Biochemist: The target is a SipL SPOCS domain-containing protein from Bacillota.

Target sequence: MLRNFVDIIGIADASSFPTLLPTNPNTEYIVEEKLTIPQEKPDVEQINTVLIEAKVTDSRVIPTPVGLKIVVDGELKQKIIYTANVPEQSVHSVLYVEPFCTFIEVPLKLPAGTNTLQLLQTLGITLNDVLVGKPNVLIEDVTVSLLDPRTIEKCTVLFIWATLNSALSSVLG

Starting minibinder: QKTPEEYTKEERQAVLDYLESLTDPTIWELGDAMEKIFNYFGAGEDVNKYFKKLAALKKKAAKLEKKANQ

Structural biologist: All structures and outcomes discussed here are predictions from a model, and none has been verified by measurement.

Biochemist: What do the binder swaps p.Phe38Trp and p.Ala62Leu do?

Structural biologist: Phe38, in helix 2, rests against target Asn48, Ile81 and Val91; Ala62, in helix 3, has no lasting contact. This candidate is predicted to bind better and becomes the parent sequence. Trp38 keeps those partners, perhaps covering them more fully, while Leu62 grazes target Ile9 and Gly10. Either swap could be responsible.

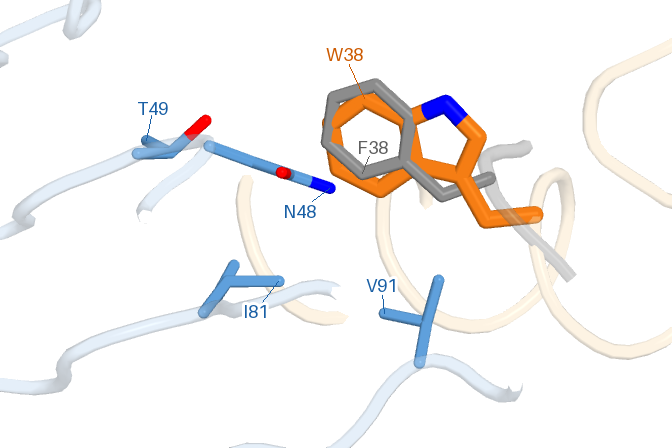
The p.Phe38Trp site, with the old side chain gray, the new one orange, and target Asn48, Ile81 and Val91 blue. Only one of the repeated predictions is pictured each time, with dashes for its possible hydrogen bonds; the discussion ignores those that don't recur across predictions.

Biochemist: And p.Trp28Tyr with p.Gly31Ser?

Structural biologist: In helix 2, Trp28 spans target Leu51, Glu53 and Lys77 through Lys79, while Gly31 skims target Leu51 and Ile81. Predicted binding is far worse, so the parent sequence stays. No reliable placement emerges; glycine's close approach may leave no room for serine.

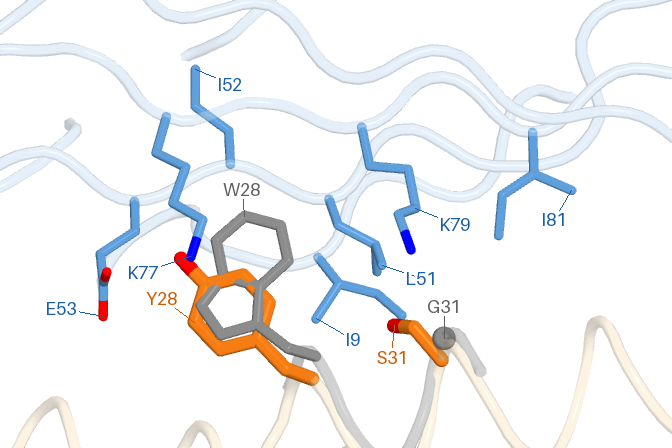
The p.Trp28Tyr and p.Gly31Ser swaps, laid onto the parent's pose beside target Leu51, Lys79 and Ile81.

Biochemist: What about p.Gln1Phe and p.Glu35Tyr?

Structural biologist: The binder's terminal Gln1 touches target Ser90, and Glu35 in helix 2 hydrogen-bonds to target Ser93. The candidate is predicted to bind much worse and is dropped. Its position is uncertain, but bulky rings may suit these polar contacts poorly.

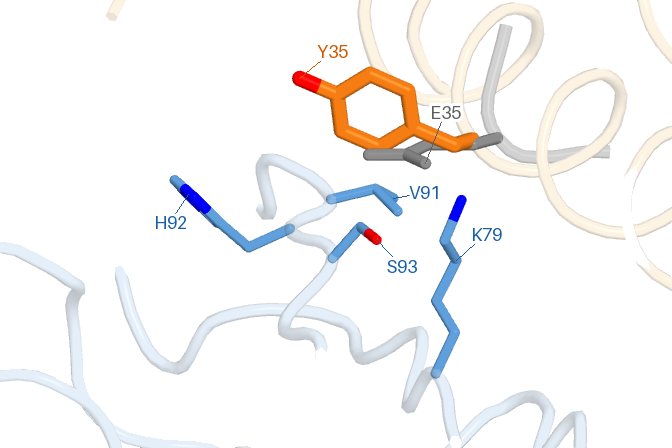
The p.Glu35Tyr swap near target His92 and Ser93.

Biochemist: How does p.Trp28Met with p.Ala43Gln fare?

Structural biologist: Trp28 covers the target strands around Leu51 and Lys79; Ala43, in a loop, makes no regular contact. Together the swaps are predicted to bind better, and both carry forward. Met28 retains tryptophan's partners and adds target Ile52. Gln43 hydrogen-bonds to target Asn48 and Thr83 and touches Val91. A flexible hydrophobic chain and a new polar anchor could both help.

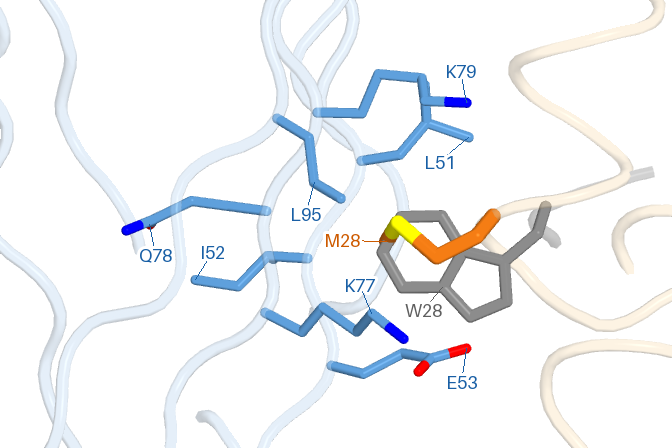
The p.Trp28Met swap among target Leu51, Ile52, Glu53 and Lys77 through Lys79.

Biochemist: Suppose we take p.Gln1Asn and p.Met34Leu?

Structural biologist: Gln1 meets target Ser90 and His92, and Met34 in helix 2 lies against target Ile9 and Thr49. This pair is predicted to bind far worse and is set aside. Asn1 hydrogen-bonds to target His92, but Leu34 trades methionine's partners for target Ile81, and binder Gln43 loses its contacts. Branched leucine may lack the necessary reach.

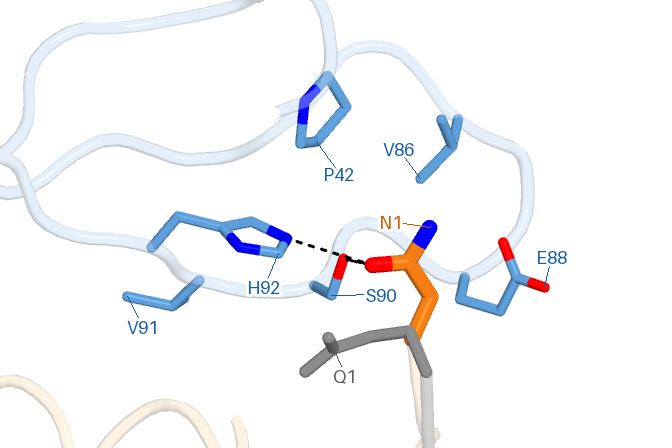
The p.Gln1Asn swap near target Glu88, Ser90 and His92.

Biochemist: What happens with p.Gln1Gly and p.Glu65Tyr?

Structural biologist: Gln1 again touches target Ser90 and His92, while Glu65 in helix 3 sits against the like-charged target Glu53. Binding is predicted to be better, making this the parent sequence. Gly1's backbone hydrogen-bonds to target Glu88. Tyr65 lies along target Glu53 and hydrogen-bonds to the target's Ala54 backbone, plausibly replacing repulsion with attraction.

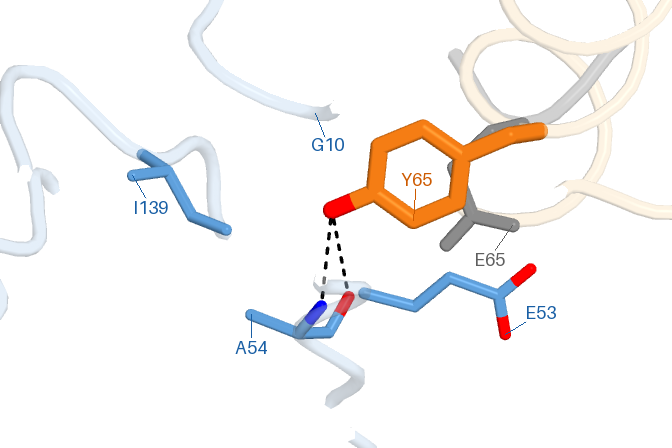
The p.Glu65Tyr swap beside target Glu53 and Ala54.

Biochemist: And p.Thr23Lys with p.Ala56Pro?

Structural biologist: Neither the loop residue Thr23 nor Ala56 in helix 3 consistently touches the target. The candidate is predicted to bind far worse and is discarded. The model cannot place it with confidence, and contacts offer no explanation; the binder's own fold may be disturbed.

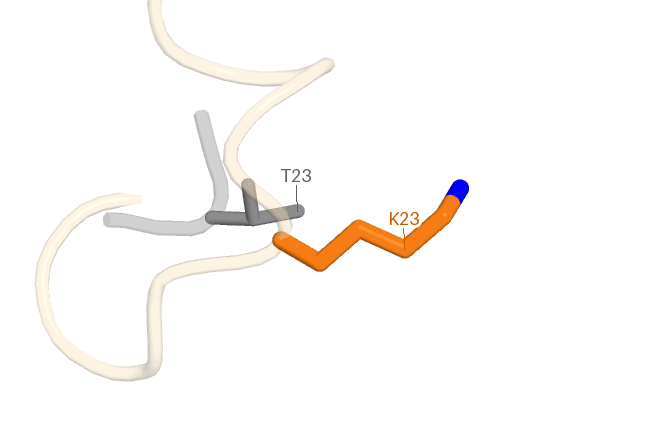
The p.Thr23Lys swap laid onto the parent's pose, with no target residue near enough to draw.

Biochemist: What follows from p.Asp32Val and p.Gln43Glu?

Structural biologist: Asp32 in helix 2 forms a salt bridge with target Lys79, and Gln43 bonds to target Asn48 and Thr83. Much worse binding is predicted, so neither is kept. Val32 only brushes the lysine, and Glu43 disengages. Valine cannot pair with a charge, and glutamate lacks glutamine's hydrogen-bond donor, so both losses probably matter.

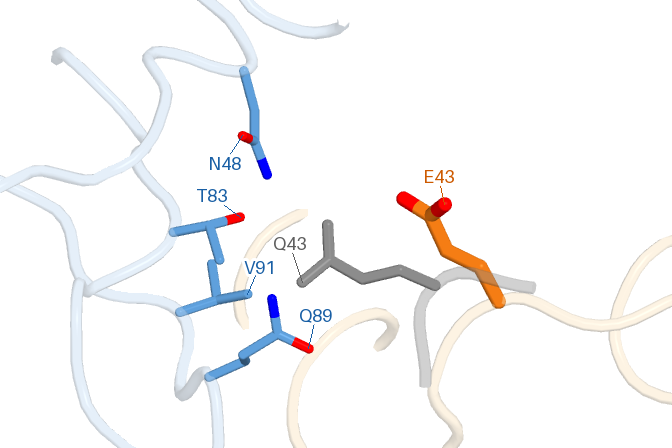
The p.Gln43Glu swap near target Asn48, Thr83 and Val91.

Biochemist: How about p.Met28Phe and p.Gly31Asp?

Structural biologist: Met28 bridges the target's Leu51 and Lys79 strands, and Gly31 lightly touches target Leu51, Lys79 and Ile81. The parent sequence stands, as this candidate is predicted to bind far worse. It finds no dependable orientation. Aspartate may crowd a charge against hydrophobic side chains, though phenylalanine could also contribute.

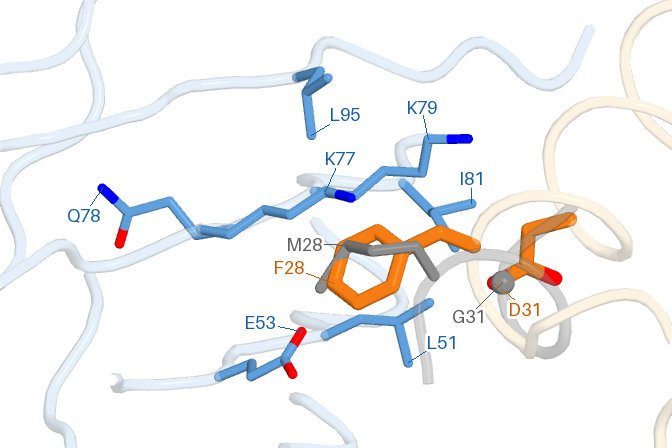
The p.Met28Phe and p.Gly31Asp swaps near target Leu51, Lys79 and Ile81.

Biochemist: What of p.Met34Gln with p.Glu35Ser?

Structural biologist: Met34 contacts target Ile9 and Thr49. Glu35 touches target Ile81 and His92 and bonds to target Ser93's side chain and backbone. This one is also predicted to bind far worse and is dropped. No convincing complex forms; glutamine may be too polar and serine too short.

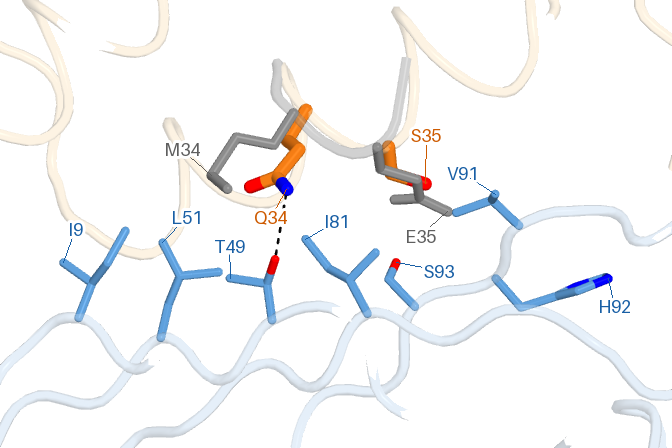
The p.Met34Gln and p.Glu35Ser swaps near target Ile9, Thr49 and Ser93.

Biochemist: And p.Tyr65Trp with p.Lys66Arg?

Structural biologist: Tyr65 engages target Glu53 and the Ala54 backbone; its neighbor Lys66 touches target Ser16. Predicted binding is worse, leaving the parent sequence unchanged. Arg66 keeps its contact, and Trp65 still meets target Glu53 but loses the hydrogen bond, a possible cost.

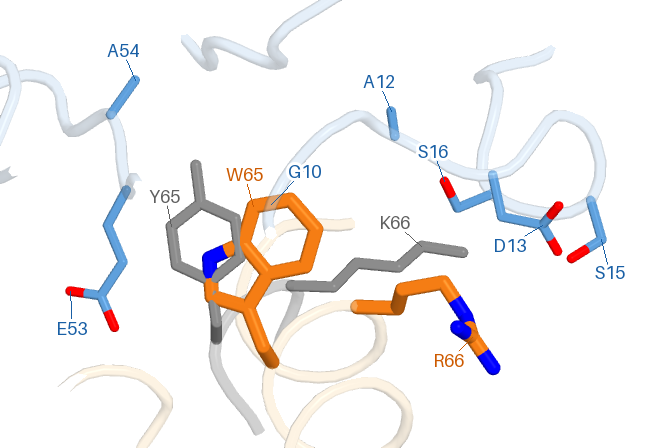
The p.Tyr65Trp and p.Lys66Arg swaps near target Ser16, Glu53 and Ala54.

Biochemist: What do p.Trp38Arg and p.Lys66Ala give?

Structural biologist: Trp38 covers target Asn48, Ile81 and Val91, and Lys66 reaches target Ser16. The result is predicted to bind worse and is not retained. Arg38 keeps only target Val91, while binder Ala66 and Gln43 fall out of contact. Arginine probably covers this largely hydrophobic patch less well than a ring.

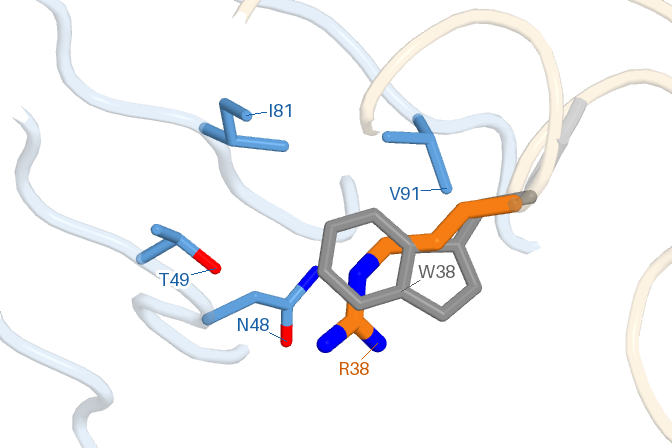
The p.Trp38Arg swap near target Asn48, Ile81 and Val91.

Biochemist: What about p.Asp24Glu with p.Ala56Pro?

Structural biologist: Asp24, in a loop, and Ala56 both lack stable target contacts. This candidate is predicted to bind better and becomes the parent sequence. Neither new residue engages the target, so contacts do not explain the gain. Since proline is tolerated here, p.Thr23Lys looks the likelier cause of the earlier setback.

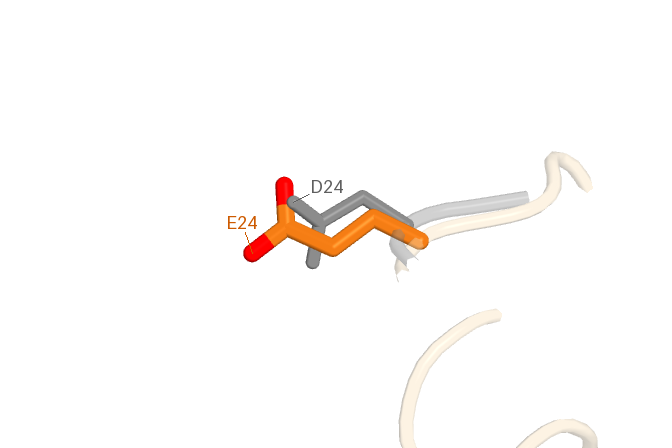
The p.Asp24Glu swap, with no target residue close enough to show.

Biochemist: And p.Tyr65Trp paired with p.Gln70Leu?

Structural biologist: Tyr65 meets target Glu53 and Ala54, while the terminal Gln70 grazes target Asn136. The pair is predicted to bind worse and is left behind. Trp65 keeps the backbone bond this time, and Leu70 contacts target Asn136 and Trp161, but binder Asn69 loses its bond to target Ala54. That hydrogen bond at 65 thus cannot explain both tryptophan results; the larger ring may unsettle the helix end.

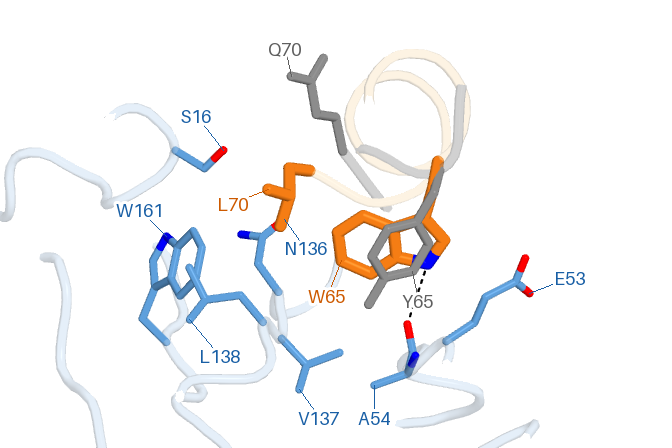
The p.Tyr65Trp and p.Gln70Leu swaps near target Ala54, Asn136 and Trp161.

Biochemist: How do p.Asn39Lys and p.Lys58His fare?

Structural biologist: Asn39 in helix 2 hydrogen-bonds to target Val91's backbone, and Lys58 in helix 3 lies against target Ile9. They are predicted to bind far worse, so the parent sequence remains. His58 preserves its contact, but Lys39 has none, suggesting that a short amide suits this strand edge.

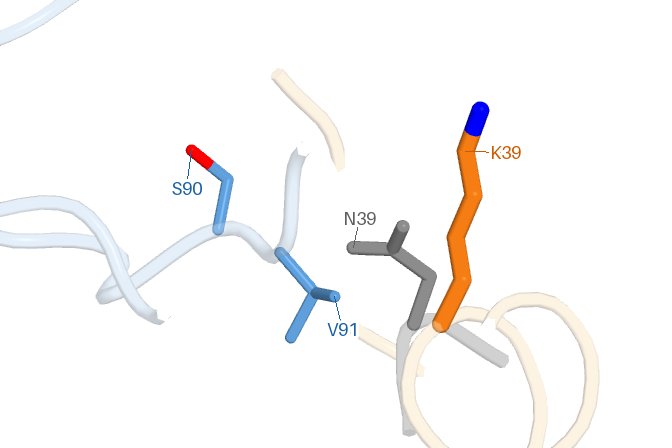
The p.Asn39Lys swap near target Ser90 and Val91.

Biochemist: Suppose we take p.Asp32Glu and p.Met34Phe?

Structural biologist: Asp32 pairs with target Lys79, and Met34 touches target Ile9 and Thr49. Predicted binding is much worse, and both swaps are dropped. Phe34 keeps those partners, but Glu32 loses the salt bridge and binder Met28 its backbone bond to target Lys79. Either the longer acid or the rigid ring may upset the spacing.

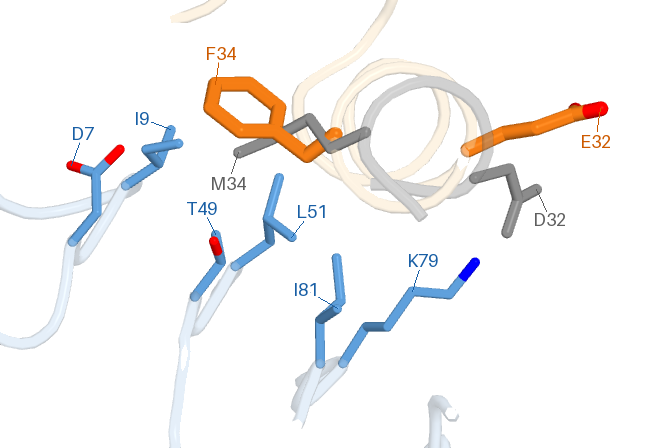
The p.Asp32Glu and p.Met34Phe swaps near target Ile9, Thr49 and Lys79.

Biochemist: What happens with p.Lys2Asn and p.Met28Glu?

Structural biologist: Lys2 skims target Glu88 and Ser90, while Met28 spans the target's Leu51 and Lys79 strands. The candidate is predicted to bind far worse and is discarded. Asn2 loses contact and the binder shifts. Glu28 forms a salt bridge with target Lys77 but abandons Leu51 and Ile52, apparently a poor exchange.

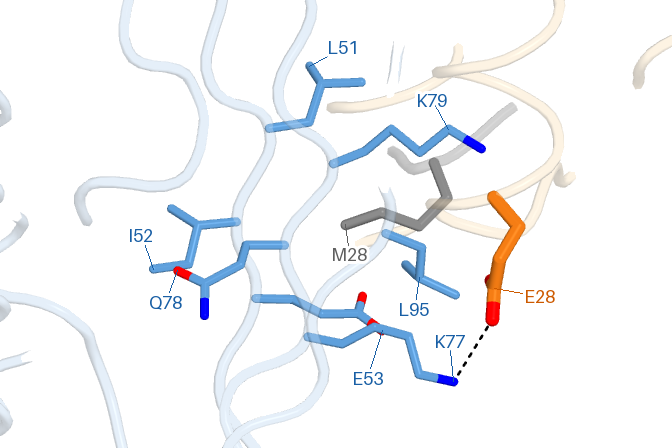
The p.Met28Glu swap near target Leu51, Lys77 and Leu95.

Biochemist: And p.Met28Tyr with p.Leu62His?

Structural biologist: Met28 holds those same strands, and Leu62 brushes target Ile9 and Gly10. Far worse binding is predicted, so neither carries forward. His62 only grazes target Gly10 through Asp13. Tyr28 hydrogen-bonds to target Glu53 and the Lys77 backbone but leaves Leu51, a contact that both methionine and tryptophan make and that probably matters.

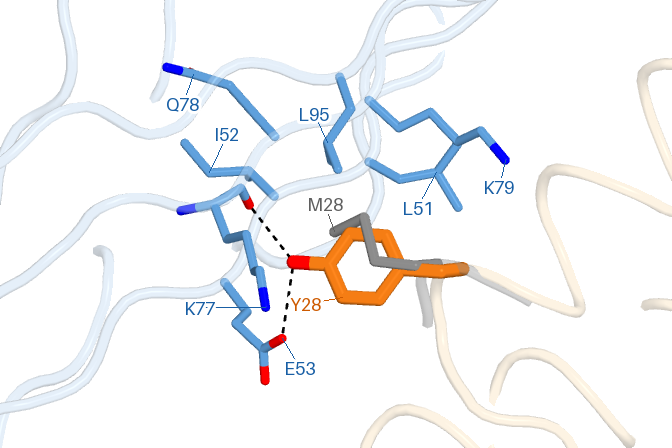
The p.Met28Tyr swap near target Leu51, Glu53 and Lys77.

Biochemist: Which design is best overall?

Structural biologist: The one combining p.Gln1Gly, p.Asp24Glu, p.Trp28Met, p.Phe38Trp, p.Ala43Gln, p.Ala56Pro, p.Ala62Leu and p.Glu65Tyr. It is predicted to bind far better than the start, with a confidently modelled interface.

Final sequence: GKTPEEYTKEERQAVLDYLESLTEPTIMELGDAMEKIWNYFGQGEDVNKYFKKLAPLKKKALKLYKKANQ

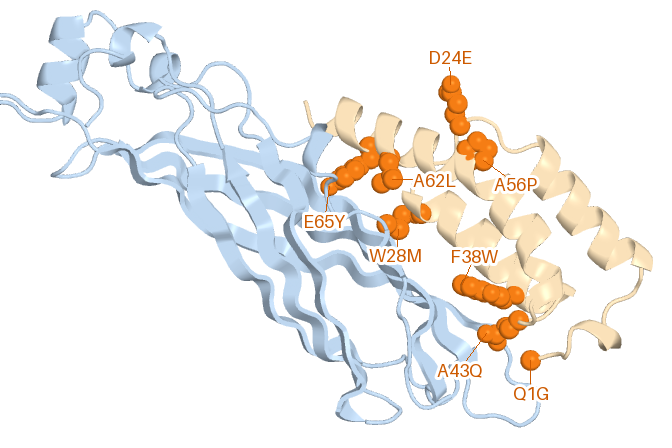
The final complex, with the target pale blue, the binder pale orange and the changed side chains as orange spheres.

Biochemist: What does this target want from a binder?

Structural biologist: Swaps came in pairs, so individual preferences are inferred. The predictions favor helix 2 laying hydrophobic side chains across the target's strands: Met28 on target Leu51 and Ile52, Met34 on target Ile9 and Thr49, and Trp38 on target Ile81 and Val91, with Gly31 leaving room.

Around these, they favor polar groups of the right length: binder Asp32 for target Lys79, Glu35 for target Ser93, Asn39 for target Val91's backbone, and Gln43 for target Asn48 and Thr83. In helix 3, they favor neutral Tyr65 beside target Glu53.

They disfavor, in the binder, a side chain at 31, charges at 28, 38 or 43, replacing Met34, tryptophan at 65, and trading hydrophobic cover of target Leu51 for extra polar bonds.